Researcher: How can antibody loops cover a helical surface where greasy methionine, leucine and phenylalanine side chains lie beside charged ones? Burying the first kind usually pays, while burying the second without a partner costs. The target is an RNA polymerase sigma factor 70 region 4 type 2 domain-containing protein from Bacteroidota, possibly just one domain of it.

Target sequence: MLNKIIKMKQVIDSLPPKCREIIIMNKLQGVKYKDIAEHRGISVKTVESQMRIAFNKIREAFKEDYALMFLMFG

Starting antibody Fv: VH: EVQLVESGGGLVQPGGSLRLSCAASGYSFTFYSIHWVRQAPGKGLEWIGGILIYFGITIFSPKFKGRFTISADTSKNTAYLQMNSLRAEDTAVYYCARQKILFAFDYWGQGTLVTVSS VL: DIQMTQSPSSLSASVGDRVTITCRASSSVSSLLLHWYQQKPGKAPKLLIYSGSNLQSGVPSRFSGSRSGTDFTLTISSLQPEDFATYYCQQFDISRKGVTFGQGTKVEIK

The two are predicted to dock like this:
């Protein structure tokens, strides 16, 4: 099971750079979408778009492991 | 600011049903999970389950699977706990909580009291 | 279901004391999946420490978390009057795919 957490980290590291940066800021650093948008010089809608891309890529990697999806996306 | 507000608690007879609501505001609702945790009077915390709203996926403590269901309505920024076949031991304050990451719960509502009594 | 084992179940201490609360996690739990909460009477729990040792935003630095073997420890370095509360550890058990809480530790201020 520890290897699944490591695999999740590998999947996050493989995300497109913009998606990865945004998911790290929001999920790991607790930065609000509004503040991410200001920091990056983009709209909140763009932050949401990037989060959707990240969510879908991680869902594709872990389709059947719902507990692992909760670990990251919750 | 992130805010969660539970409602729908009250007195219900054994065998009855009740739906609790968790209204969320101050954040992008669909991209977080919401969990339900209860606390019987004078007792500790007990996790019921949660919903990963973007995907519509639920997770449950085995104790509650089958009697309780969790859903969400993104148009209302609201999560729900449907409780069926209620028993006296289901008497508790019911909290909803937002997951930060790794099942850490960073924001909680104030709780709503459910009393199951004849 | 099975709760985490916390010790002590209650304690009394004076303002300024160092307080230590221990939670024994199952062997399948990473420190990443162990969290600490404070609950004051009549209030919802409040996240203090997440993933073993990370201080939640807005939580005073007198709170810290650490691990020794299979035991996880919450420490209050200098107890304050507002720290009167019940403290819970919480894990996610990957093998059981479920969240469990410790039974709680009540801290009373003399």
């Amino acid at each position: 099971m520890l290897n699944k957490i490591i695999k999740m980290k590998q999947v996050i590291d493989s995300l497109p750079p913009k998606c990865r940066e945004i998911i790290i800021m929001n999920k790991l650093q607790g930065v609000k979408y509004k503040d991410i948008a200001e920091h990056r010089g983009i709209s909140v809608k763009t932050v949401e778009s990037q989060m959707r891309i990240a969510f879908n890529k991680i869902r594709e990697a872990f389709k059947e492991d719902y507990a692992l999806m909760f670990l990251m996306f919750g | 600011e992130v805010q969660l507000v539970e409602s729908g608690g009250g007195l219900v007879q054994p065998g009855g049903s009740l739906r609790l609501s968790c209204a969320a505001s101050g954040y992008s609702f669909t991209f977080y999970s919401i969990h339900w945790v209860r606390q019987a009077p004078g007792k500790g915390l007990e996790w019921i389950g949660g919903i990963l709203i973007y995907f519509g996926i639920t997770i449950f403590s085995p104790k509650f699977k089958g009697r309780f269901t969790i859903s969400a309505d993104t148009s209302k920024n609201t999560a729900y706990l449907q409780m069926n076949s209620l028993r006296a031991e289901d008497t508790a304050v019911y909290y909803c909580a937002r997951q930060k990451i790794l099942f850490a719960f960073d924001y909680w509502g104030q709780g709503t009291l459910v009393t199951v009594s004849s | 279901d099975i709760q985490m084992t916390q010790s002590p179940s209650s304690l009394s201490a004076s303002v300024g004391d160092r307080v230590t609360i221990t939670c024994r996690a199952s062997s399948s739990v990473s420190s990443l999946l162990l969290h600490w909460y404070q609950q004051k009477p009549g209030k919802a729990p409040k996240l203090l420490i997440y993933s073993g040792s990370n201080l939640q935003s807005g939580v005073p630095s007198r709170f810290s978390g650490s691990r020794s073997g299979t035991d996880f420890t919450l420490t209050i370095s200098s107890l304050q009057p507002e720290d009167f509360a019940t403290y819970y550890c919480q894990q996610f058990d990957i093998s059981r795919k479920g969240v469990t809480f410790g039974q709680g530790t009540k801290v009373e201020i003399k």

Modeller: All the structures and binding outcomes here come from computation, and none is measured. H: and L: mark the antibody's heavy and light chains, each numbered sequentially, and unprefixed residues belong to the target. The starting design is the current lead until another beats it.

Researcher: Take H:S33Q+H:L52Y. H:Ser33 in CDR-H1 touches Phe70 and Gly74, and H:Leu52 in CDR-H2 lies against Met69, Phe70 and Phe73. Suppose I claim this design binds better. Do you agree?

Modeller: I disagree; it is predicted to bind worse. No reliable pose emerges, so there are no new contacts to read. Both replacements add bulk beside Phe70, so crowding is plausible, but I can't blame either one alone.

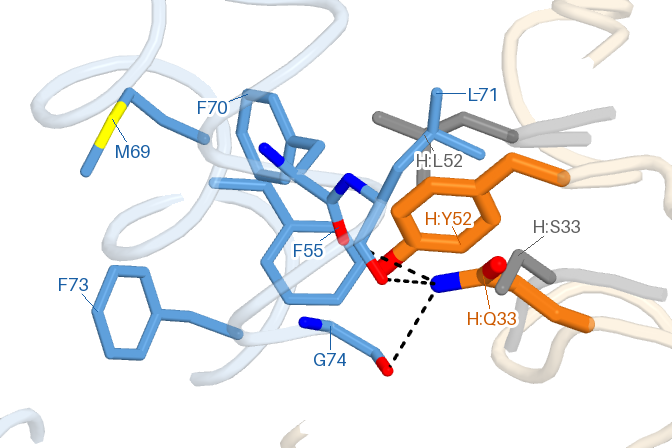
H:S33Q+H:L52Y near Met69, Phe70, Phe73 and Gly74, with old side chains gray, new ones orange and target residues blue. Dashes in these pictures mark polar contacts in a single prediction; the text follows the consensus of the predictions, so the two can differ.

Researcher: H:Ile59 in CDR-H2 rests on Ala67 and Phe70. How is binding affected by H:I59K?

Modeller: Hardly at all, in the prediction. The lysine loses Ala67 but keeps Phe70, perhaps using its hydrocarbon stem while the charge stays in water. The current lead stands.

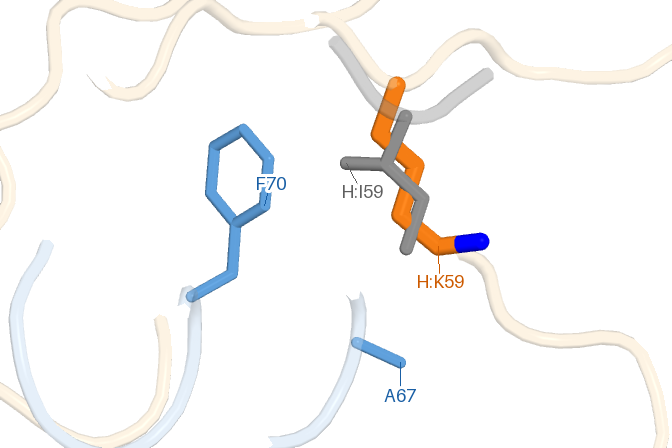
H:I59K beside Ala67 and Phe70.

Researcher: H:Phe31 in CDR-H1 nestles among Tyr33, Glu48, Met51, Arg52 and Phe55, and its backbone hydrogen-bonds to Lys27. H:Tyr54 in CDR-H2 contacts Arg52, Phe55 and Asn56, with a hydrogen bond to Asn56. Is H:F31L+H:Y54K a gain, a loss or neutral?

Modeller: A large predicted loss, with no trustworthy placement of the antibody. Both rings on this patch disappear together, and a positive charge arrives near Arg52. Either could hurt, and the pair doesn't separate them.

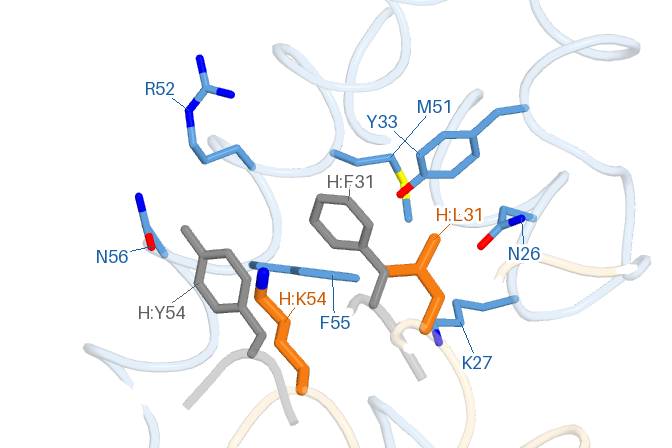
H:F31L+H:Y54K with Lys27, Tyr33, Met51, Arg52, Phe55 and Asn56.

Researcher: H:F31Y+H:F55L alters that same CDR-H1 ring along with H:Phe55 in CDR-H2, which meets the target's Phe55, Arg59, Met69 and Phe73. Does it bring stronger binding?

Modeller: No, predicted binding weakens, and the pose is too uncertain to interpret. The added hydroxyl may fit poorly at H:31, or leucine may cover too little of the hydrophobic patch at H:55.

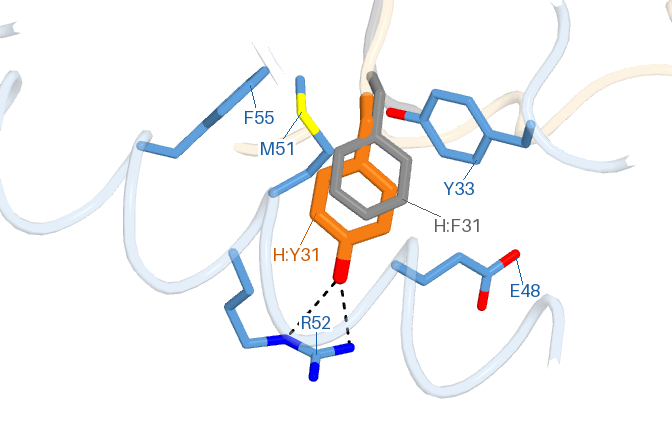
The H:F31Y replacement among Tyr33, Glu48, Met51, Arg52 and Phe55.

Researcher: H:Y54D puts a small acid in place of the ring against Arg52, Phe55 and Asn56. Is it fair to call that a better binder?

Modeller: No, it is predicted to be about equal. The aspartate keeps Phe55 and forms a salt bridge with Lys27. H:Phe31 loses its bond to Lys27 and reaches Gly30, while H:Ser28 leaves Tyr33 and Glu48. H:Phe55 gains Ile58 and a backbone hydrogen bond to Arg59. The gains and losses seem to cancel, and the replacement isn't kept.

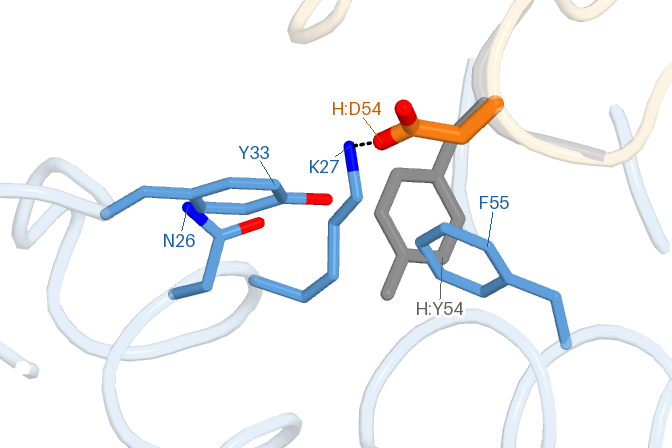
H:Y54D with Asn26, Lys27, Tyr33 and Phe55, the old binder overlaid on the new pose.

Researcher: In the light chain, framework residue L:Tyr50 has no persistent target contact, and L:Ile94 in CDR-L3 touches Met1. What does L:Y50D+L:I94L do to binding?

Modeller: Very little, as modelled. The aspartate also makes no lasting contact, and leucine still reaches Met1, as one might expect of a similarly sized hydrophobe. The current lead stays.

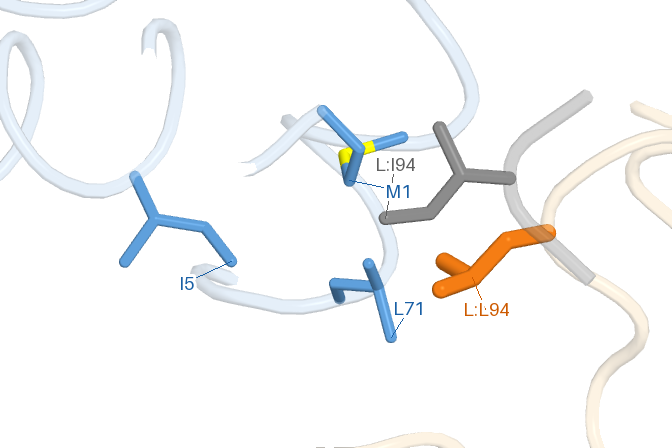
The L:I94L replacement near Met1, Ile5 and Leu71.

Researcher: H:F55Y+H:I57P changes the CDR-H2 ring on Phe55, Arg59, Met69 and Phe73, plus the nearby isoleucine on Tyr66 and Met69. How would you label it?

Modeller: A predicted gain, and it becomes the current lead. H:Tyr55 gives up Phe73 but hydrogen-bonds to the backbone of the target's Phe55. H:Pro57 retains only Tyr66. Elsewhere, H:Ser33 forms hydrogen bonds with the Gly74 backbone, and L:Leu33 meets Leu71. The hydroxyl could help, or proline could hold the loop in a useful shape; this design can't say which.

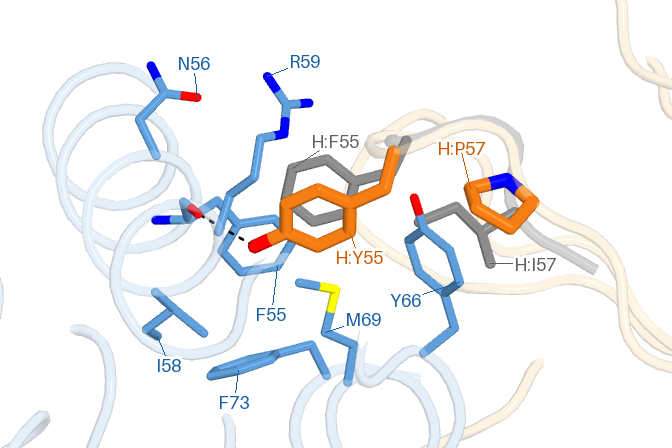
H:F55Y+H:I57P with the target's Phe55, Arg59, Tyr66, Met69 and Phe73.

Researcher: H:Y54F removes the hydroxyl from the tyrosine that lies against Arg52 and Phe55 and bonds to Asn56. Does stronger binding result?

Modeller: No, computed binding roughly matches the current lead, which stays. The ring keeps those neighbours and adds Arg59, to which its backbone also hydrogen-bonds. The bond to Asn56 goes, as do those from H:Ser33 to Gly74. The hydroxyl appears dispensable.

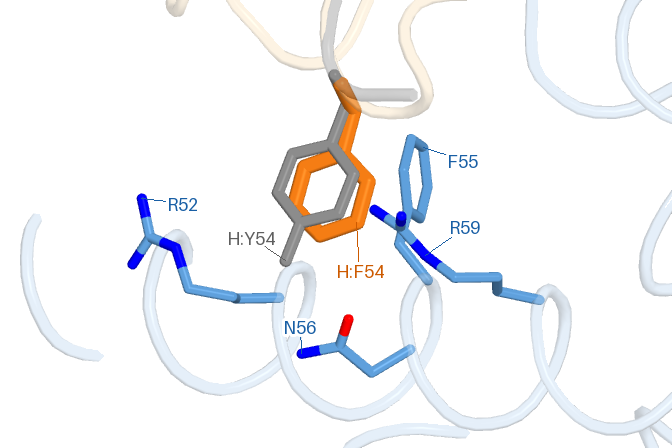
H:Y54F beside Arg52, Phe55, Asn56 and Arg59.

Researcher: H:Leu102 in CDR-H3 touches Leu71, and their backbones share a hydrogen bond. My claim is that H:L102Y beats the current lead. Agree or disagree?

Modeller: Agree, it is predicted to bind better, and we carry it forward. Tyrosine preserves both interactions with Leu71 and extends to Met72. Methionine sits well against aromatic rings, so the extra coverage probably explains the gain. It comes despite the loss of the H:Ser33 bonds to Gly74.

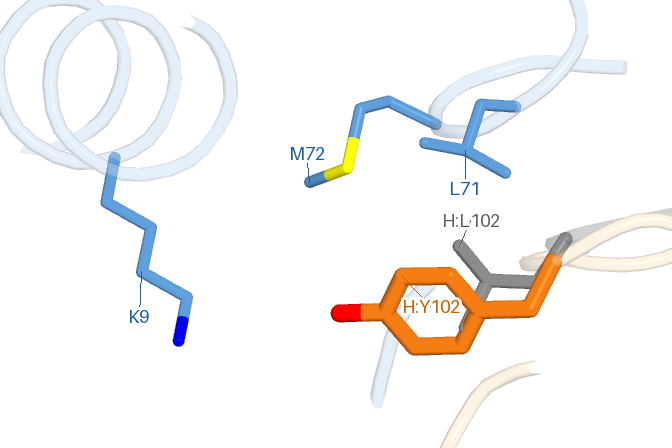
H:L102Y near Lys9, Leu71 and Met72.

Researcher: In CDR-H2, H:Gly50 only grazes Phe70, while H:Leu52 now contacts Met69 and Phe70. How does H:G50P+H:L52P affect binding?

Modeller: Very negatively in the prediction, which settles on no dependable pose. Proline restricts the backbone and lacks an amide hydrogen, so two of them may distort the strand leading into the loop. Losing leucine's hydrophobic surface could add to that.

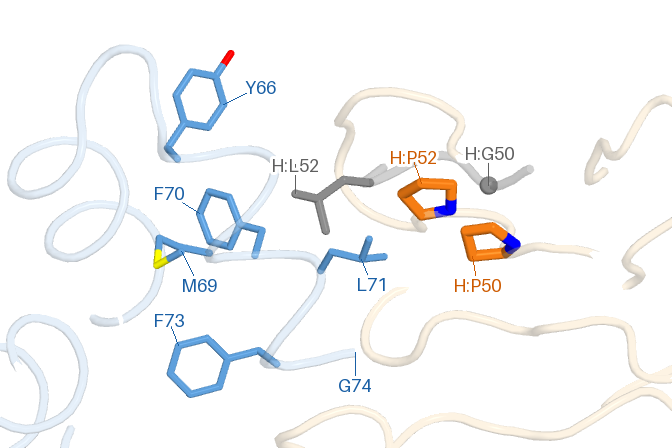
H:G50P+H:L52P near Tyr66, Met69, Phe70 and Phe73.

Researcher: H:F31Q+H:Y102A removes the CDR-H1 ring among Tyr33, Glu48, Met51, Arg52 and Phe55, and the CDR-H3 ring on Leu71 and Met72. Gain, loss or neutral?

Modeller: Neutral, as predicted, so the current lead holds. The pose shifts: H:Gln31 touches only Tyr33, H:Ala102 just brushes Leu71, and H:Ser28 loses Tyr33 and Glu48. Meanwhile H:Leu52 reaches Phe73, and H:Tyr54 gains Glu48 and a backbone bond to Arg52. That may compensate, though the contacts don't fully explain it. It also means I can't pin the earlier losses simply on removing H:Phe31.

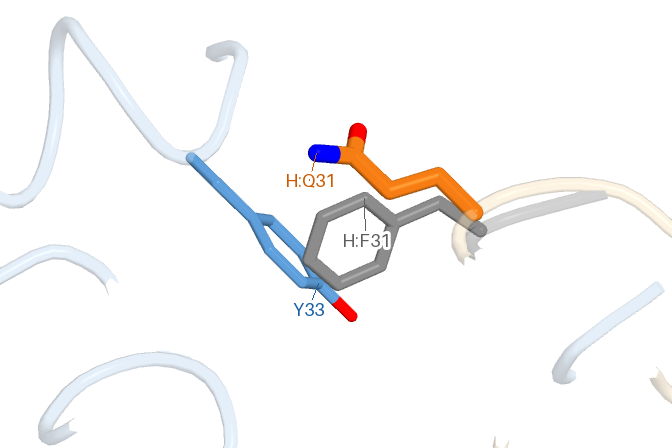
The H:F31Q replacement beside Tyr33, with the old binder superimposed on the new pose.

Researcher: H:Tyr55 contacts the target's Phe55, Arg59 and Met69, and bonds to the Phe55 backbone. L:Gly98 in CDR-L3 has no regular target contact. Does H:Y55F+L:G98P strengthen binding?

Modeller: Yes, stronger binding is predicted, and this becomes the current lead. The restored phenylalanine keeps those neighbours without the hydrogen bond, and L:Pro98 makes no steady contact either. H:Tyr32 gains Tyr33, and H:Tyr54 gains Arg59. Proline may stiffen CDR-L3, but its effect isn't isolated. The H:55 hydroxyl looks unnecessary, which hints that H:Pro57 mattered in the earlier pair.

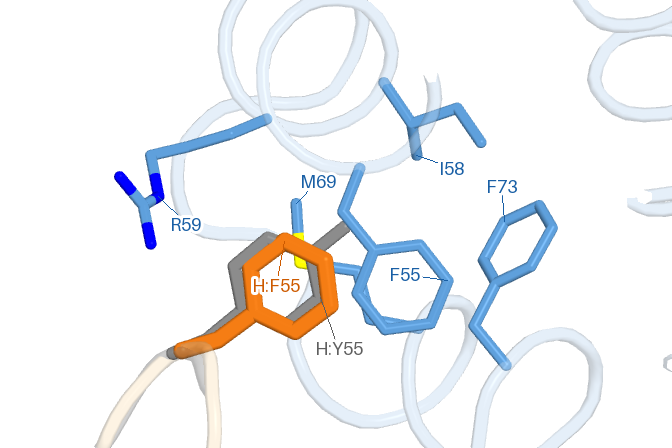
The H:Y55F replacement with the target's Phe55, Ile58, Arg59, Met69 and Phe73.

Researcher: H:Leu52 sits on Met69 and Phe70. H:Tyr54 lies along Arg52, Phe55, Asn56 and Arg59, hydrogen-bonding to the last two. Would you agree that H:L52H+H:Y54F is a better binder?

Modeller: I wouldn't; the prediction is about level, and neither replacement is kept. Histidine trades Met69 for Phe55, keeps Phe70 and bonds to the Phe73 backbone. H:Phe54 loses only the Asn56 bond, and H:Tyr32 leaves Tyr33. Since H:Y54F alone changed little, histidine seems tolerated too, perhaps because its polar ring finds a partner.

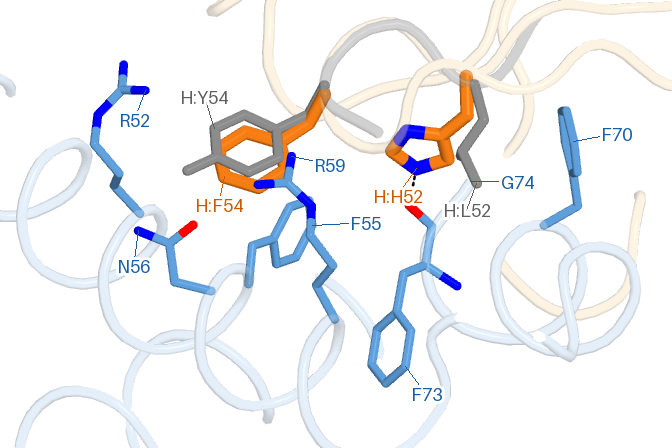
H:L52H+H:Y54F with Arg52, Phe55, Asn56, Arg59, Phe70 and Phe73.

Researcher: H:L52H+H:F103V replaces the same leucine on Met69 and Phe70, together with the CDR-H3 phenylalanine against Phe70 and Leu71. What happens to binding?

Modeller: It is predicted to suffer, so we keep the current lead. Histidine contacts Met69, Phe70 and Phe73 and again bonds to the backbone, but valine scarcely reaches Phe70 or Leu71. L:Leu33 picks up Met1, and H:Tyr32 loses Tyr33. With histidine tolerated in the previous design, the likelier cause is the hydrophobic contact lost at H:103.

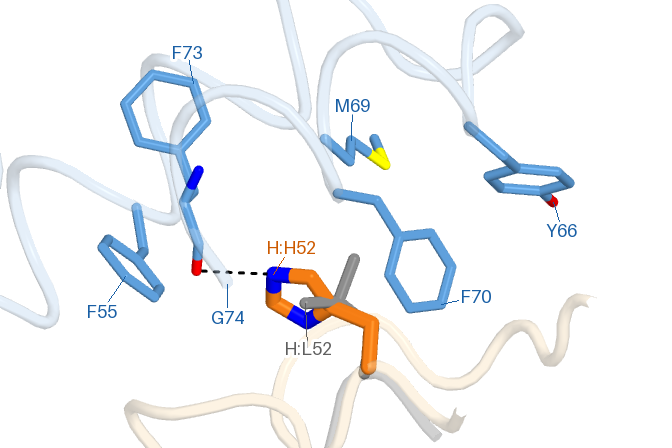
The H:L52H replacement among Phe55, Tyr66, Met69, Phe70 and Phe73.

Researcher: H:Ser28 in CDR-H1 touches Tyr33 and Glu48 and hydrogen-bonds to the glutamate. L:Val99 in CDR-L3 has no consistent target contact. Which label fits H:S28A+L:V99L?

Modeller: A predicted loss. Alanine keeps only Tyr33, and the leucine makes no stable contact. H:Tyr32 also loses Tyr33, and L:Phe92 loses Leu71. The missing Glu48 bond may matter, but other designs shed it without a net cost, so the bulkier leucine disturbing CDR-L3 is also plausible.

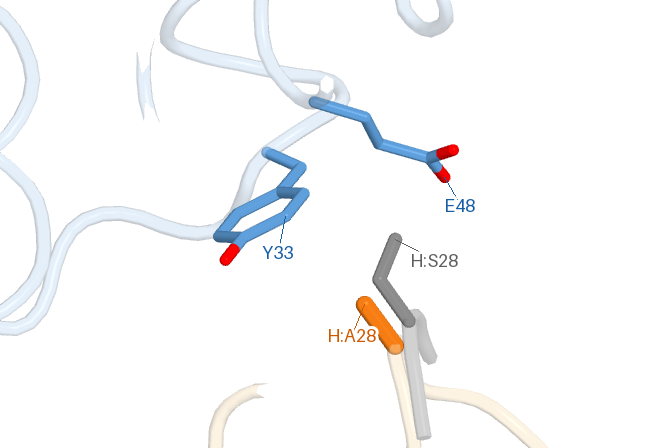
The H:S28A replacement next to Tyr33 and Glu48.

Researcher: Which design comes out best overall?

Modeller: The one carrying H:I57P+H:L102Y+L:G98P, with H:Phe55 back as it began. It is predicted to bind far better than the start, although its modelled interface is only moderately confident.

Final sequence: VH: EVQLVESGGGLVQPGGSLRLSCAASGYSFTFYSIHWVRQAPGKGLEWIGGILIYFGPTIFSPKFKGRFTISADTSKNTAYLQMNSLRAEDTAVYYCARQKIYFAFDYWGQGTLVTVSS VL: DIQMTQSPSSLSASVGDRVTITCRASSSVSSLLLHWYQQKPGKAPKLLIYSGSNLQSGVPSRFSGSRSGTDFTLTISSLQPEDFATYYCQQFDISRKPVTFGQGTKVEIK

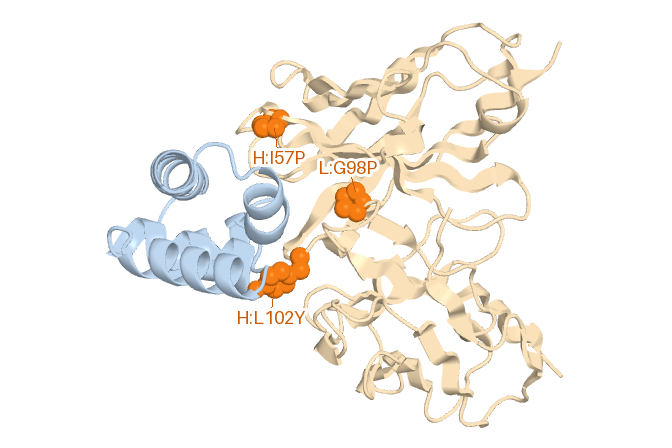
The whole final complex, with the target pale blue, the binder pale orange and side chains that differ from the start as orange spheres.

Researcher: So what does this target want from a binder?

Modeller: The predictions favor hydrophobic cover for Met69 through Met72, mostly from the heavy chain. That means a large ring at H:103 against Phe70 and Leu71, tyrosine at H:102 reaching Met72 and Ile5, and leucine or histidine at H:52. Around the target's Phe55, the best design uses aromatics at H:31, H:54 and H:55, although H:54 accepts aspartate, and glutamine at H:31 is tolerated in a shifted pose. At the polar rim, H:Ser28 bonds to Glu48 and H:Tyr32 to Asn26.

Prolines at H:57 and L:98 each accompany a predicted gain, while H:59 and L:94 allow some variation. The predictions argue against shrinking H:103, enlarging H:33 and H:52 together, putting prolines at both H:50 and H:52, or pairing leucine at H:31 with lysine at H:54. H:F31Y+H:F55L and H:S28A+L:V99L are also disfavored. All these warnings come from paired replacements, so they apply most firmly to the pairs.